Design review of an antibody Fv against human Pyrin domain-containing protein 1

The starting design was an antibody Fv that sat across a loop and the neighbouring helices of human Pyrin domain-containing protein 1. All structures and outcomes here were computed rather than measured, so each verdict on binding is a prediction from a modelled interface.

Target sequence: MGTKREAILKVLENLTPEELKKFKMKLGTVPLREGFERIPRGALGQLDIVDLTDKLVASYYEDYAAELVVAVLRDMRMLEEAARLQRAA

Starting design: VH: EVQLVQSGAEVKKPGSSVKVSCKASGGIFRNYAYSWVRQAPGQGLEWMGGIILLFGIANYAQKFQGRVTITADESTSTAYMELSSLRSEDTAVYYCAREPVVEFLVDTYDHSWGQGTLVTVSS VL: NFMLTQPHSVSESPGKTVTISCTRSSGSIGDYYVYWYQQRPGSAPTTVIYRNTERQSGVPDRFSGSIDSSSNSASLTISGLKTEDEADYYCQSVGSSKSGSVFGGGTKLTVL

A model of the two together, with the target as the first chain:
């Protein structure tokens, strides 16, 4: 229970500060599925990893949040990290 | 292979209601989002609304708000669209469609359509 | 509340390439997924492109979808045109719970 939340947290914890900054930037432009709102850029900027994970899950639910994280990681060319999260999800 | 089978054609009088069913086969029912789209004779496609059971979301086009209700019965793998206060302008073919809610919840992504249900509203 | 504008009709010869545009009137085309559907007369629509650029299973790779942020539009490109490609084509842009989903007006493709 909460296993997708923990998988998201683990992947995000392993990002360097530079990678995290790029992740937040890319998250602001990834296309969304029907029914969801974009997290405003101002709401992302100061979130640490735990708060970012919680914000993603609260905004997009565990399953879709995991898909969004995978999509952003692929856009960043971080394919091994994306594959690891997809397997855990 | 994913199949959506809709209920048969209906002839309705103005002021009545219609409820169209869409039975899904293949995959886990709640892992899909279900949409309803209609097409009046000689016209284009018009989105009516949709439902995502996994997230508890039901959305409707503003044009139909108050007249349309979209529901689903997970135990029978069936989505429903009910349109009330029917008018002659509601004469159309009504389609259901579905796609996976999350791509990796399914083995093969497939965005598929039902065969359509003709609803004729005439006095 | 936004509109998607498609050309009313396009035509091209077999073997050539055609591009069908889908221009969003307000808001960014890149914020939400775009889908493309094919509909032959008397038939239900079938999905050609989902989620901006992904080909539905069984759709030939001569069909491709793209997004152009500078023109705020999506495009369906069909290369190596065949007579069986003659159909109506619709784009759809999905949206938030408040904006809903919108179809373009449709484009009739004729293969001469």

Binder residues carry H: or L: for the heavy or light chain and are numbered sequentially along each chain, not by an antibody scheme. Residues without a prefix belong to the target.

The light chain followed the target loop from Pro31 to Arg38. In CDR-L1, L:Asp31 and L:Tyr33 made backbone hydrogen bonds with Leu32, while L:Tyr32 lay against Leu32 and bonded to the backbone of Phe36. In CDR-L3, L:Val94 touched Glu34, L:Gly95 paired with the backbone of Gly35, and L:Ser96 bonded to Glu37. On the heavy side, H:Phe55 met Phe36, Tyr61 and Tyr64, and CDR-H3 laid H:Val102 and H:Phe104 on the helical surface around Glu67, which formed a salt bridge with L:Arg51.

Round 1 set L:p.Asp31Tyr against the starting design, the first parent: predicted binding was stronger. The aspartate had formed a salt bridge with Arg38. Tyrosine gave that up to rest against Thr29 and Arg38, keeping the backbone hydrogen bonds to Leu32 and Arg38. An aromatic ring can lie along an arginine side chain, and that contact may have been worth more than the charge pair. The variant became the parent.

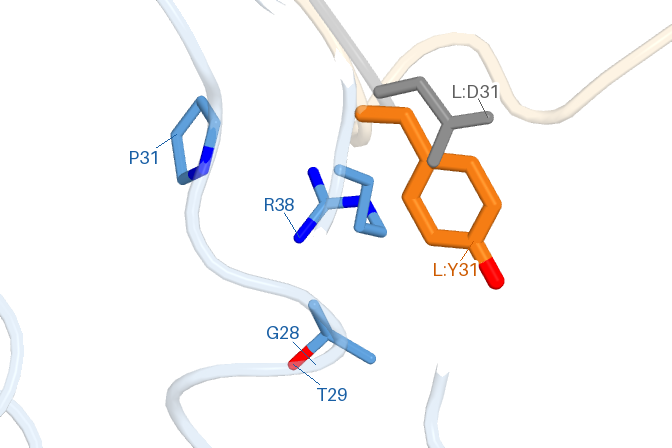
L:p.Asp31Tyr beside Gly28, Thr29, Pro31 and Arg38, with the old side chain in gray, the new one in orange and target residues in blue. Only one of the repeated predictions is pictured each time, with dashes for its possible hydrogen bonds; the text follows the consensus of the predictions, so the two can differ.

Following L:p.Tyr33Trp in round 2, the complex showed essentially unchanged predicted binding. Like tyrosine, tryptophan covered Pro31, Leu32 and Arg33 and kept the backbone bond with Leu32, so the larger ring found no new partner. Elsewhere L:Ser97 gained a hydrogen bond to Glu37, while L:Arg51 lost its salt bridge with Glu67. The parent was kept.

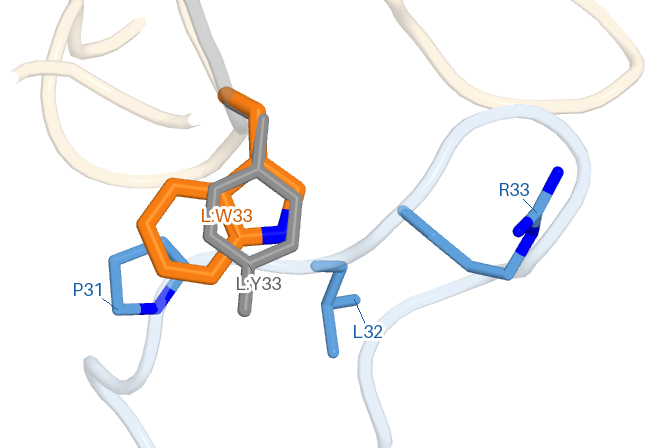
L:p.Tyr33Trp with target residues Pro31, Leu32 and Arg33.

Round 3 compared H:p.Glu103Asn plus L:p.Tyr31Glu with the parent: the predicted advantage went to the parent. H:Asn103 removed a negative charge near Glu67 and kept the backbone bond to it. L:Glu31 restored a salt bridge with Arg38 but surrendered the ring's contacts with Thr29 and Arg38. That loss may have outweighed any relief from repulsion, although neither mutation was tested alone. Both were dropped.

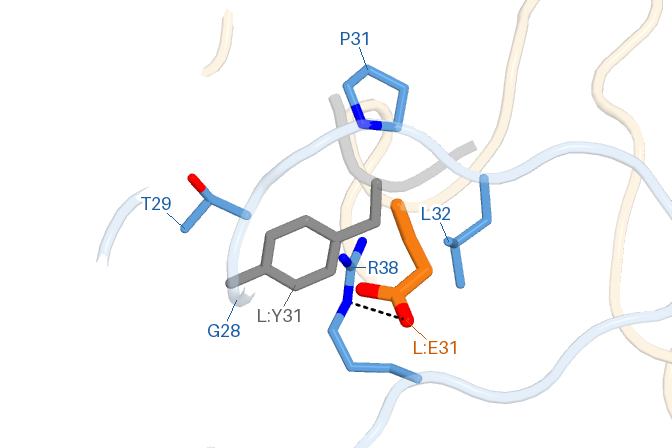
L:p.Tyr31Glu with target residues Thr29, Pro31, Leu32 and Arg38.

Round 4 set L:p.Val94Ile and L:p.Ser96Ile against the parent: predicted binding was far weaker. L:Ile94 reached Arg33 as well as Glu34, whereas L:Ile96, lacking a hydroxyl, lost the serine's hold on Glu37. In neighbouring CDR-L1, the hydrogen bonds from L:Tyr32 to Phe36 and from L:Tyr33 to Leu32 disappeared. Added bulk in CDR-L3 may have unseated the target loop. Neither mutation was kept.

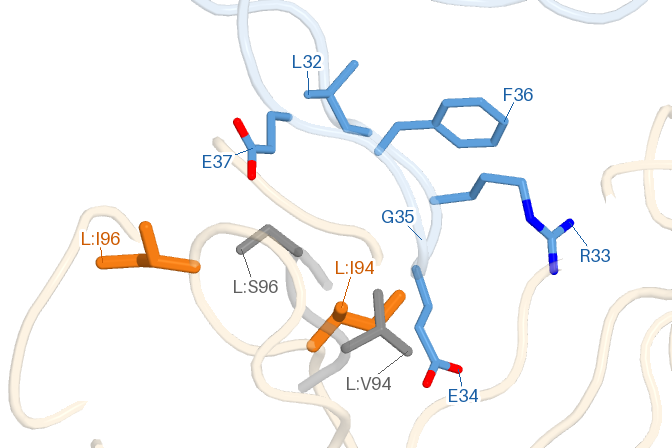
L:p.Val94Ile and L:p.Ser96Ile along the target loop from Leu32 to Glu37.

Following L:p.Tyr31Asp and L:p.Val94Gly in round 5, the complex showed slightly improved predicted binding. L:Asp31 exchanged the ring contacts for its original salt bridge. L:Gly94 only grazed Glu34, but L:Tyr32 now settled against Arg33 and Glu34, and L:Ser101 against Glu34. This variant differed from the starting design only by the glycine, which therefore accounted for its lead over the start, probably by leaving room for its neighbours to close on the loop. It became the parent.

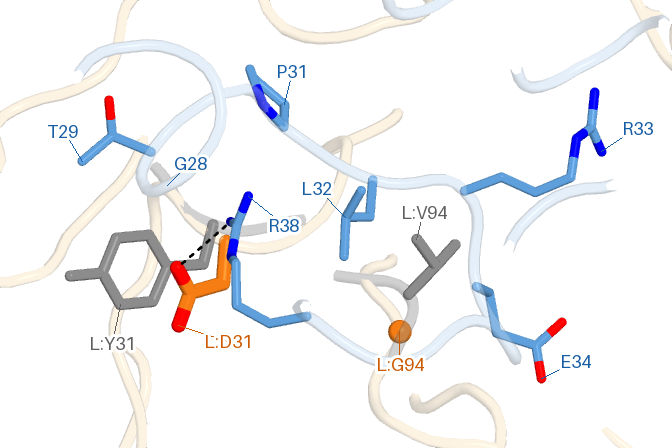
L:p.Tyr31Asp and L:p.Val94Gly with target residues including Thr29, Leu32, Arg33, Glu34 and Arg38.

Round 6 compared L:p.Gly94Ile with the parent: a large predicted advantage to the parent. Isoleucine took over the contacts that L:Tyr32 had made with Arg33 and Glu34, and the backbone bond between L:Tyr33 and Leu32 vanished, as in round 4. The branched side chain apparently won its own contacts at the expense of more useful ones in CDR-L1. Glycine stayed.

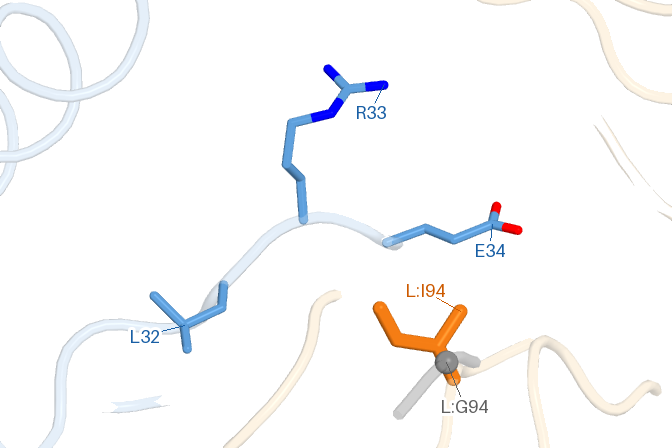
L:p.Gly94Ile with target residues Leu32, Arg33 and Glu34.

Round 7 set H:p.Glu99Tyr, L:p.Tyr32Val and L:p.Arg51His against the parent: predicted binding was far weaker. H:Tyr99 replaced a salt bridge to Arg33 with a hydrogen bond to Glu34. L:Val32 touched only Glu34, losing Leu32, Arg33 and the bond to Phe36. L:His51, shorter than arginine and mostly neutral, lost the salt bridge with Glu67. Any of these losses could have mattered, and all three mutations were discarded.

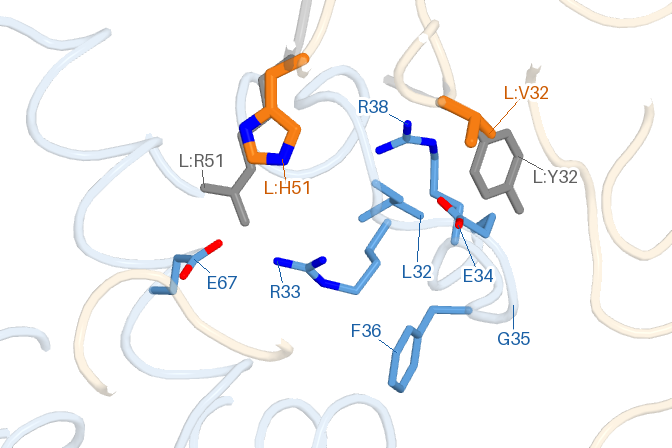
L:p.Tyr32Val and L:p.Arg51His with target residues Leu32 to Phe36, Arg38 and Glu67.

Following H:p.Ile57Lys in round 8, modelled binding was about the same. The isoleucine, in CDR-H2, had only brushed Phe36 and Tyr61, and the longer lysine lay against Tyr61. H:Glu103 gained a salt bridge with Arg74, while L:Ser101 left Glu34. These shifts seem to have been minor or to have cancelled out, and the parent stood.

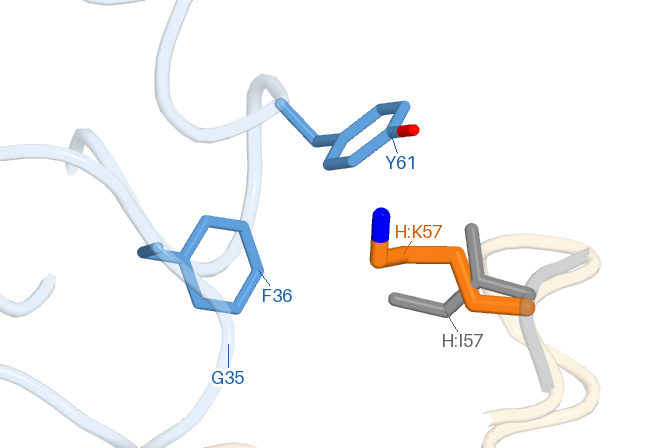
H:p.Ile57Lys with target residues Gly35, Phe36 and Tyr61.

Round 9 compared H:p.Val101Asp plus H:p.Phe104Met with the parent: the predicted advantage lay heavily with the parent. H:Asp101 kept the backbone bond to Arg33 but formed no salt bridge with it. H:Met104 retained Ala66, Glu67 and Gln86 and lost Ala89. An unpaired charge at the interface, or a flexible chain in place of a rigid ring, could have been costly, but the modest contact changes did not explain so large a drop. Neither mutation was retained.

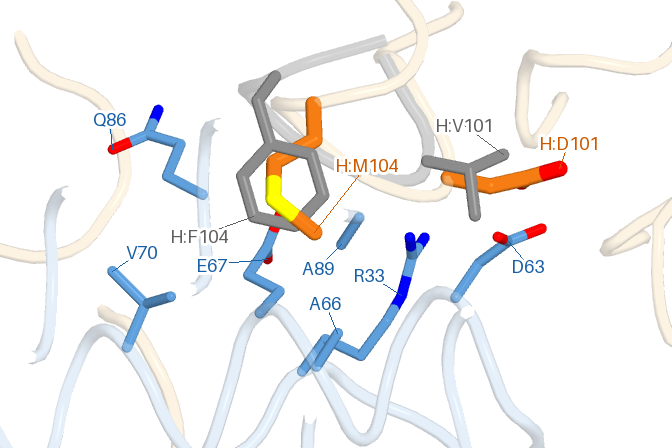
H:p.Val101Asp and H:p.Phe104Met with target residues including Arg33, Ala66, Glu67, Gln86 and Ala89.

Round 10 set L:p.Gly30Phe against the parent: predicted binding was equivalent. Glycine had made only glancing contact with Thr29, Pro31 and Arg38, and phenylalanine did no more. This CDR-L1 position apparently gave the ring little surface to cover, and the parent was kept.

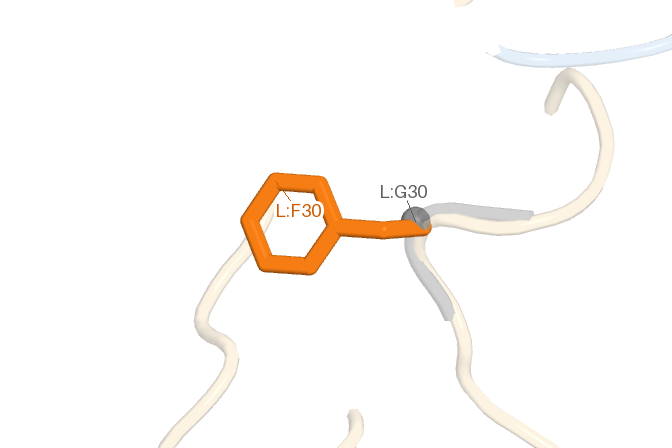
L:p.Gly30Phe, with no target residue near enough to be drawn.

Following H:p.Asn59His in round 11, the complex showed roughly unchanged predicted binding. The asparagine, in CDR-H2, had skimmed Glu34 and Gly35, whereas histidine made a hydrogen bond to Glu34. Meanwhile H:Pro100 lost its backbone bond to Arg33 and L:Ser101 its contact with Glu34, which may have offset the gain. The mutation was not carried forward.

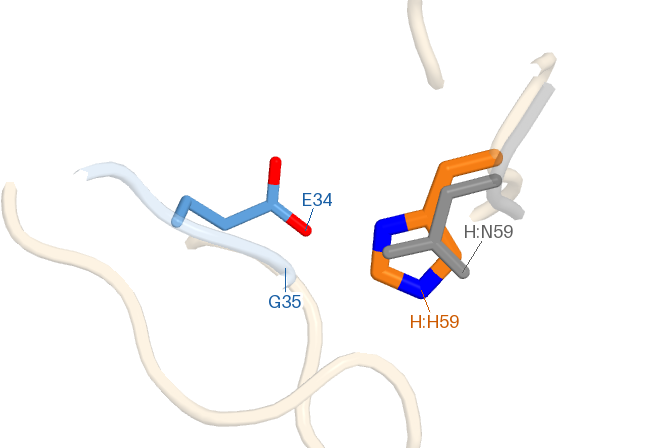
H:p.Asn59His with target residues Glu34 and Gly35.

Round 12 compared L:p.Lys98Ser with the parent: a slight predicted advantage to the variant. Neither residue at this CDR-L3 position made a lasting contact with the target, so the contacts offered no explanation. An indirect effect on loop shape or charge was possible. The variant became the parent.

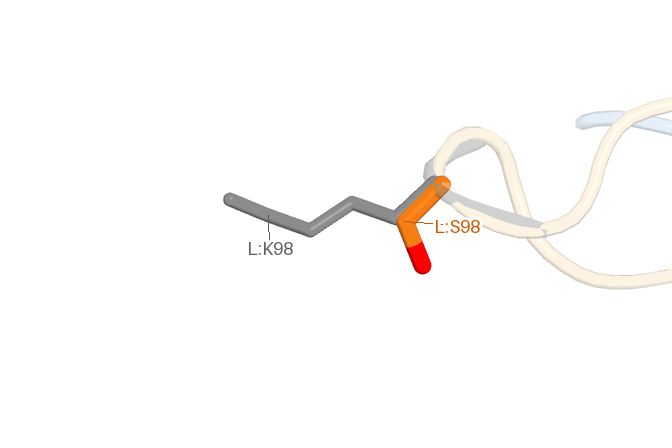
L:p.Lys98Ser, with no target residue close enough to appear.

Round 13 set L:p.Asp31Tyr, L:p.Tyr33Trp and L:p.Asn52Ile against the parent: predicted binding was stronger. L:Tyr31 again traded the salt bridge for contact with Thr29 and Arg38. L:Trp33 kept the tyrosine's contacts and, unlike in round 2, also reached Tyr64 and hydrogen-bonded to the backbone of Pro31. In CDR-L2, L:Ile52 rested on Pro31, which asparagine had hardly reached. Together they plausibly gave the proline and its neighbours a closer, less polar cover. All three entered the parent.

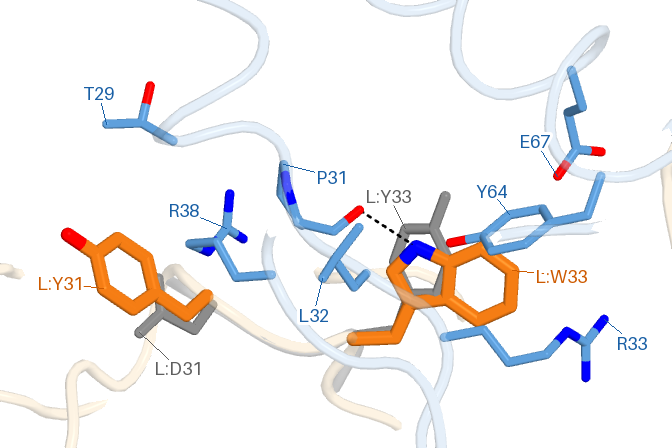
L:p.Asp31Tyr and L:p.Tyr33Trp with target residues including Thr29, Pro31, Arg38 and Tyr64.

Following L:p.Tyr32Met in round 14, the complex showed severely impaired predicted binding. Tyrosine had spanned Leu32, Arg33 and Glu34 and bonded to the backbone of Phe36. The methionine variant could not be placed reliably on the target, so its contacts were uncertain. Methionine has neither ring nor hydroxyl, which suggests that one or both helped anchor the loop. Tyrosine stayed.

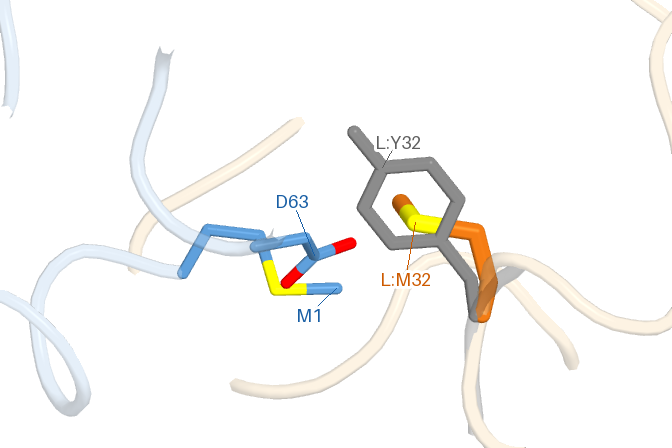
L:p.Tyr32Met, with the parent laid onto the variant's pose and target residues Met1 and Asp63 drawn.

Round 15 compared H:p.Ile57Lys, L:p.Tyr31Asp and L:p.Trp33Tyr with the parent: a wide predicted advantage to the parent. H:Lys57 again met Tyr61, and L:Asp31 swapped ring contacts for the salt bridge. L:Tyr33 lost the bond to Pro31 and hydrogen-bonded to Tyr64 instead of lying against it. Between them, L:Tyr32 came away from Arg33 and Glu34. Since the lysine had made little difference in round 8, the two CDR-L1 reversions were the likelier cause, though this round did not separate them. None was kept.

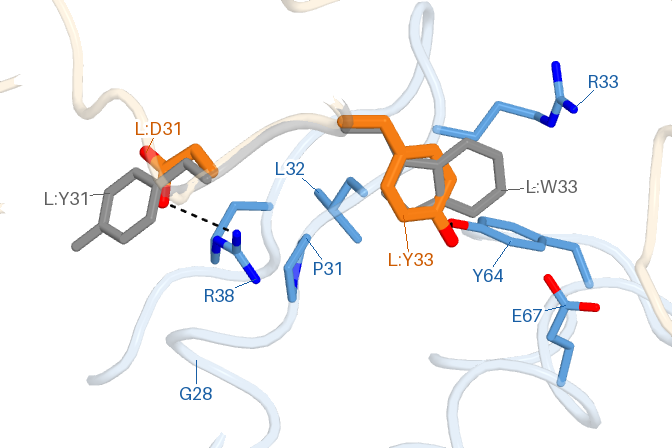
L:p.Tyr31Asp and L:p.Trp33Tyr with target residues including Pro31, Leu32, Arg33, Arg38 and Tyr64.

Round 16 set L:p.Tyr31Asp alone against the parent: predicted binding was slightly weaker. The backbone bonds survived and the salt bridge returned, but the ring's contacts with Thr29 and Arg38 were gone. This agreed with round 1, and the small effect suggested that this reversion alone did not account for the drop in round 15. The parent stood.

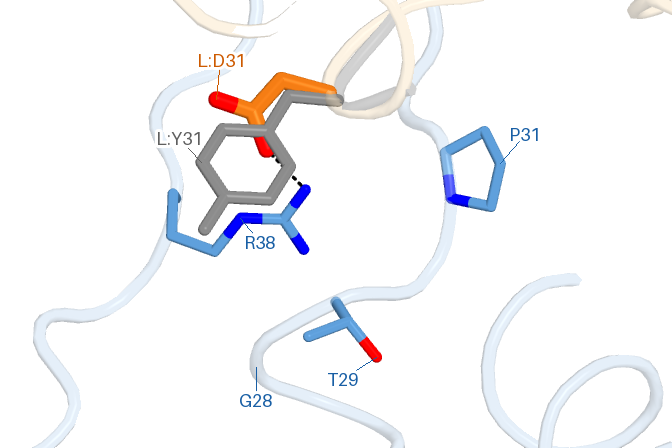
L:p.Tyr31Asp with target residues Gly28, Thr29, Pro31 and Arg38.

The best design overall came from round 13. It carried L:p.Asp31Tyr, L:p.Tyr33Trp, L:p.Asn52Ile, L:p.Val94Gly and L:p.Lys98Ser, had a confidently modelled interface, and was predicted to bind far better than the starting design.

Final design: VH: EVQLVQSGAEVKKPGSSVKVSCKASGGIFRNYAYSWVRQAPGQGLEWMGGIILLFGIANYAQKFQGRVTITADESTSTAYMELSSLRSEDTAVYYCAREPVVEFLVDTYDHSWGQGTLVTVSS VL: NFMLTQPHSVSESPGKTVTISCTRSSGSIGYYWVYWYQQRPGSAPTTVIYRITERQSGVPDRFSGSIDSSSNSASLTISGLKTEDEADYYCQSGGSSSSGSVFGGGTKLTVL

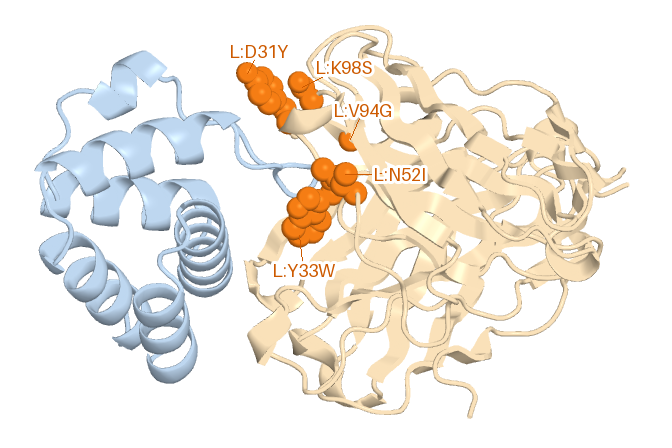
The whole final complex, with the target in pale blue, the binder in pale orange and side chains that differ from the start as orange spheres.

The predictions favored a binder that held the Pro31 to Arg38 loop through backbone hydrogen bonds and an aromatic CDR-L1. They preferred L:Tyr31 to an acidic partner for Arg38, and L:Tyr32 across Leu32 to Glu34. L:Trp33 and nonpolar L:Ile52 around Pro31 were favored as part of a set with L:Tyr31, tryptophan alone having made no difference in an earlier parent. In CDR-L3 they favored the space left by L:Gly94 and, slightly, L:Ser98 over lysine.

The favored design also kept H:Phe55 against the target's aromatic patch, nonpolar H:Val101, H:Val102 and H:Phe104 in CDR-H3, and the salt bridges from H:Glu99 to Arg33 and L:Arg51 to Glu67, although none of these was tested singly. The single mutations tried at L:30, H:57 and H:59 offered no predicted gain. The changes to avoid, on these predictions, were added bulk at L:94, loss of the tyrosine at L:32, and new side-chain contacts that cost the backbone pairing with Leu32.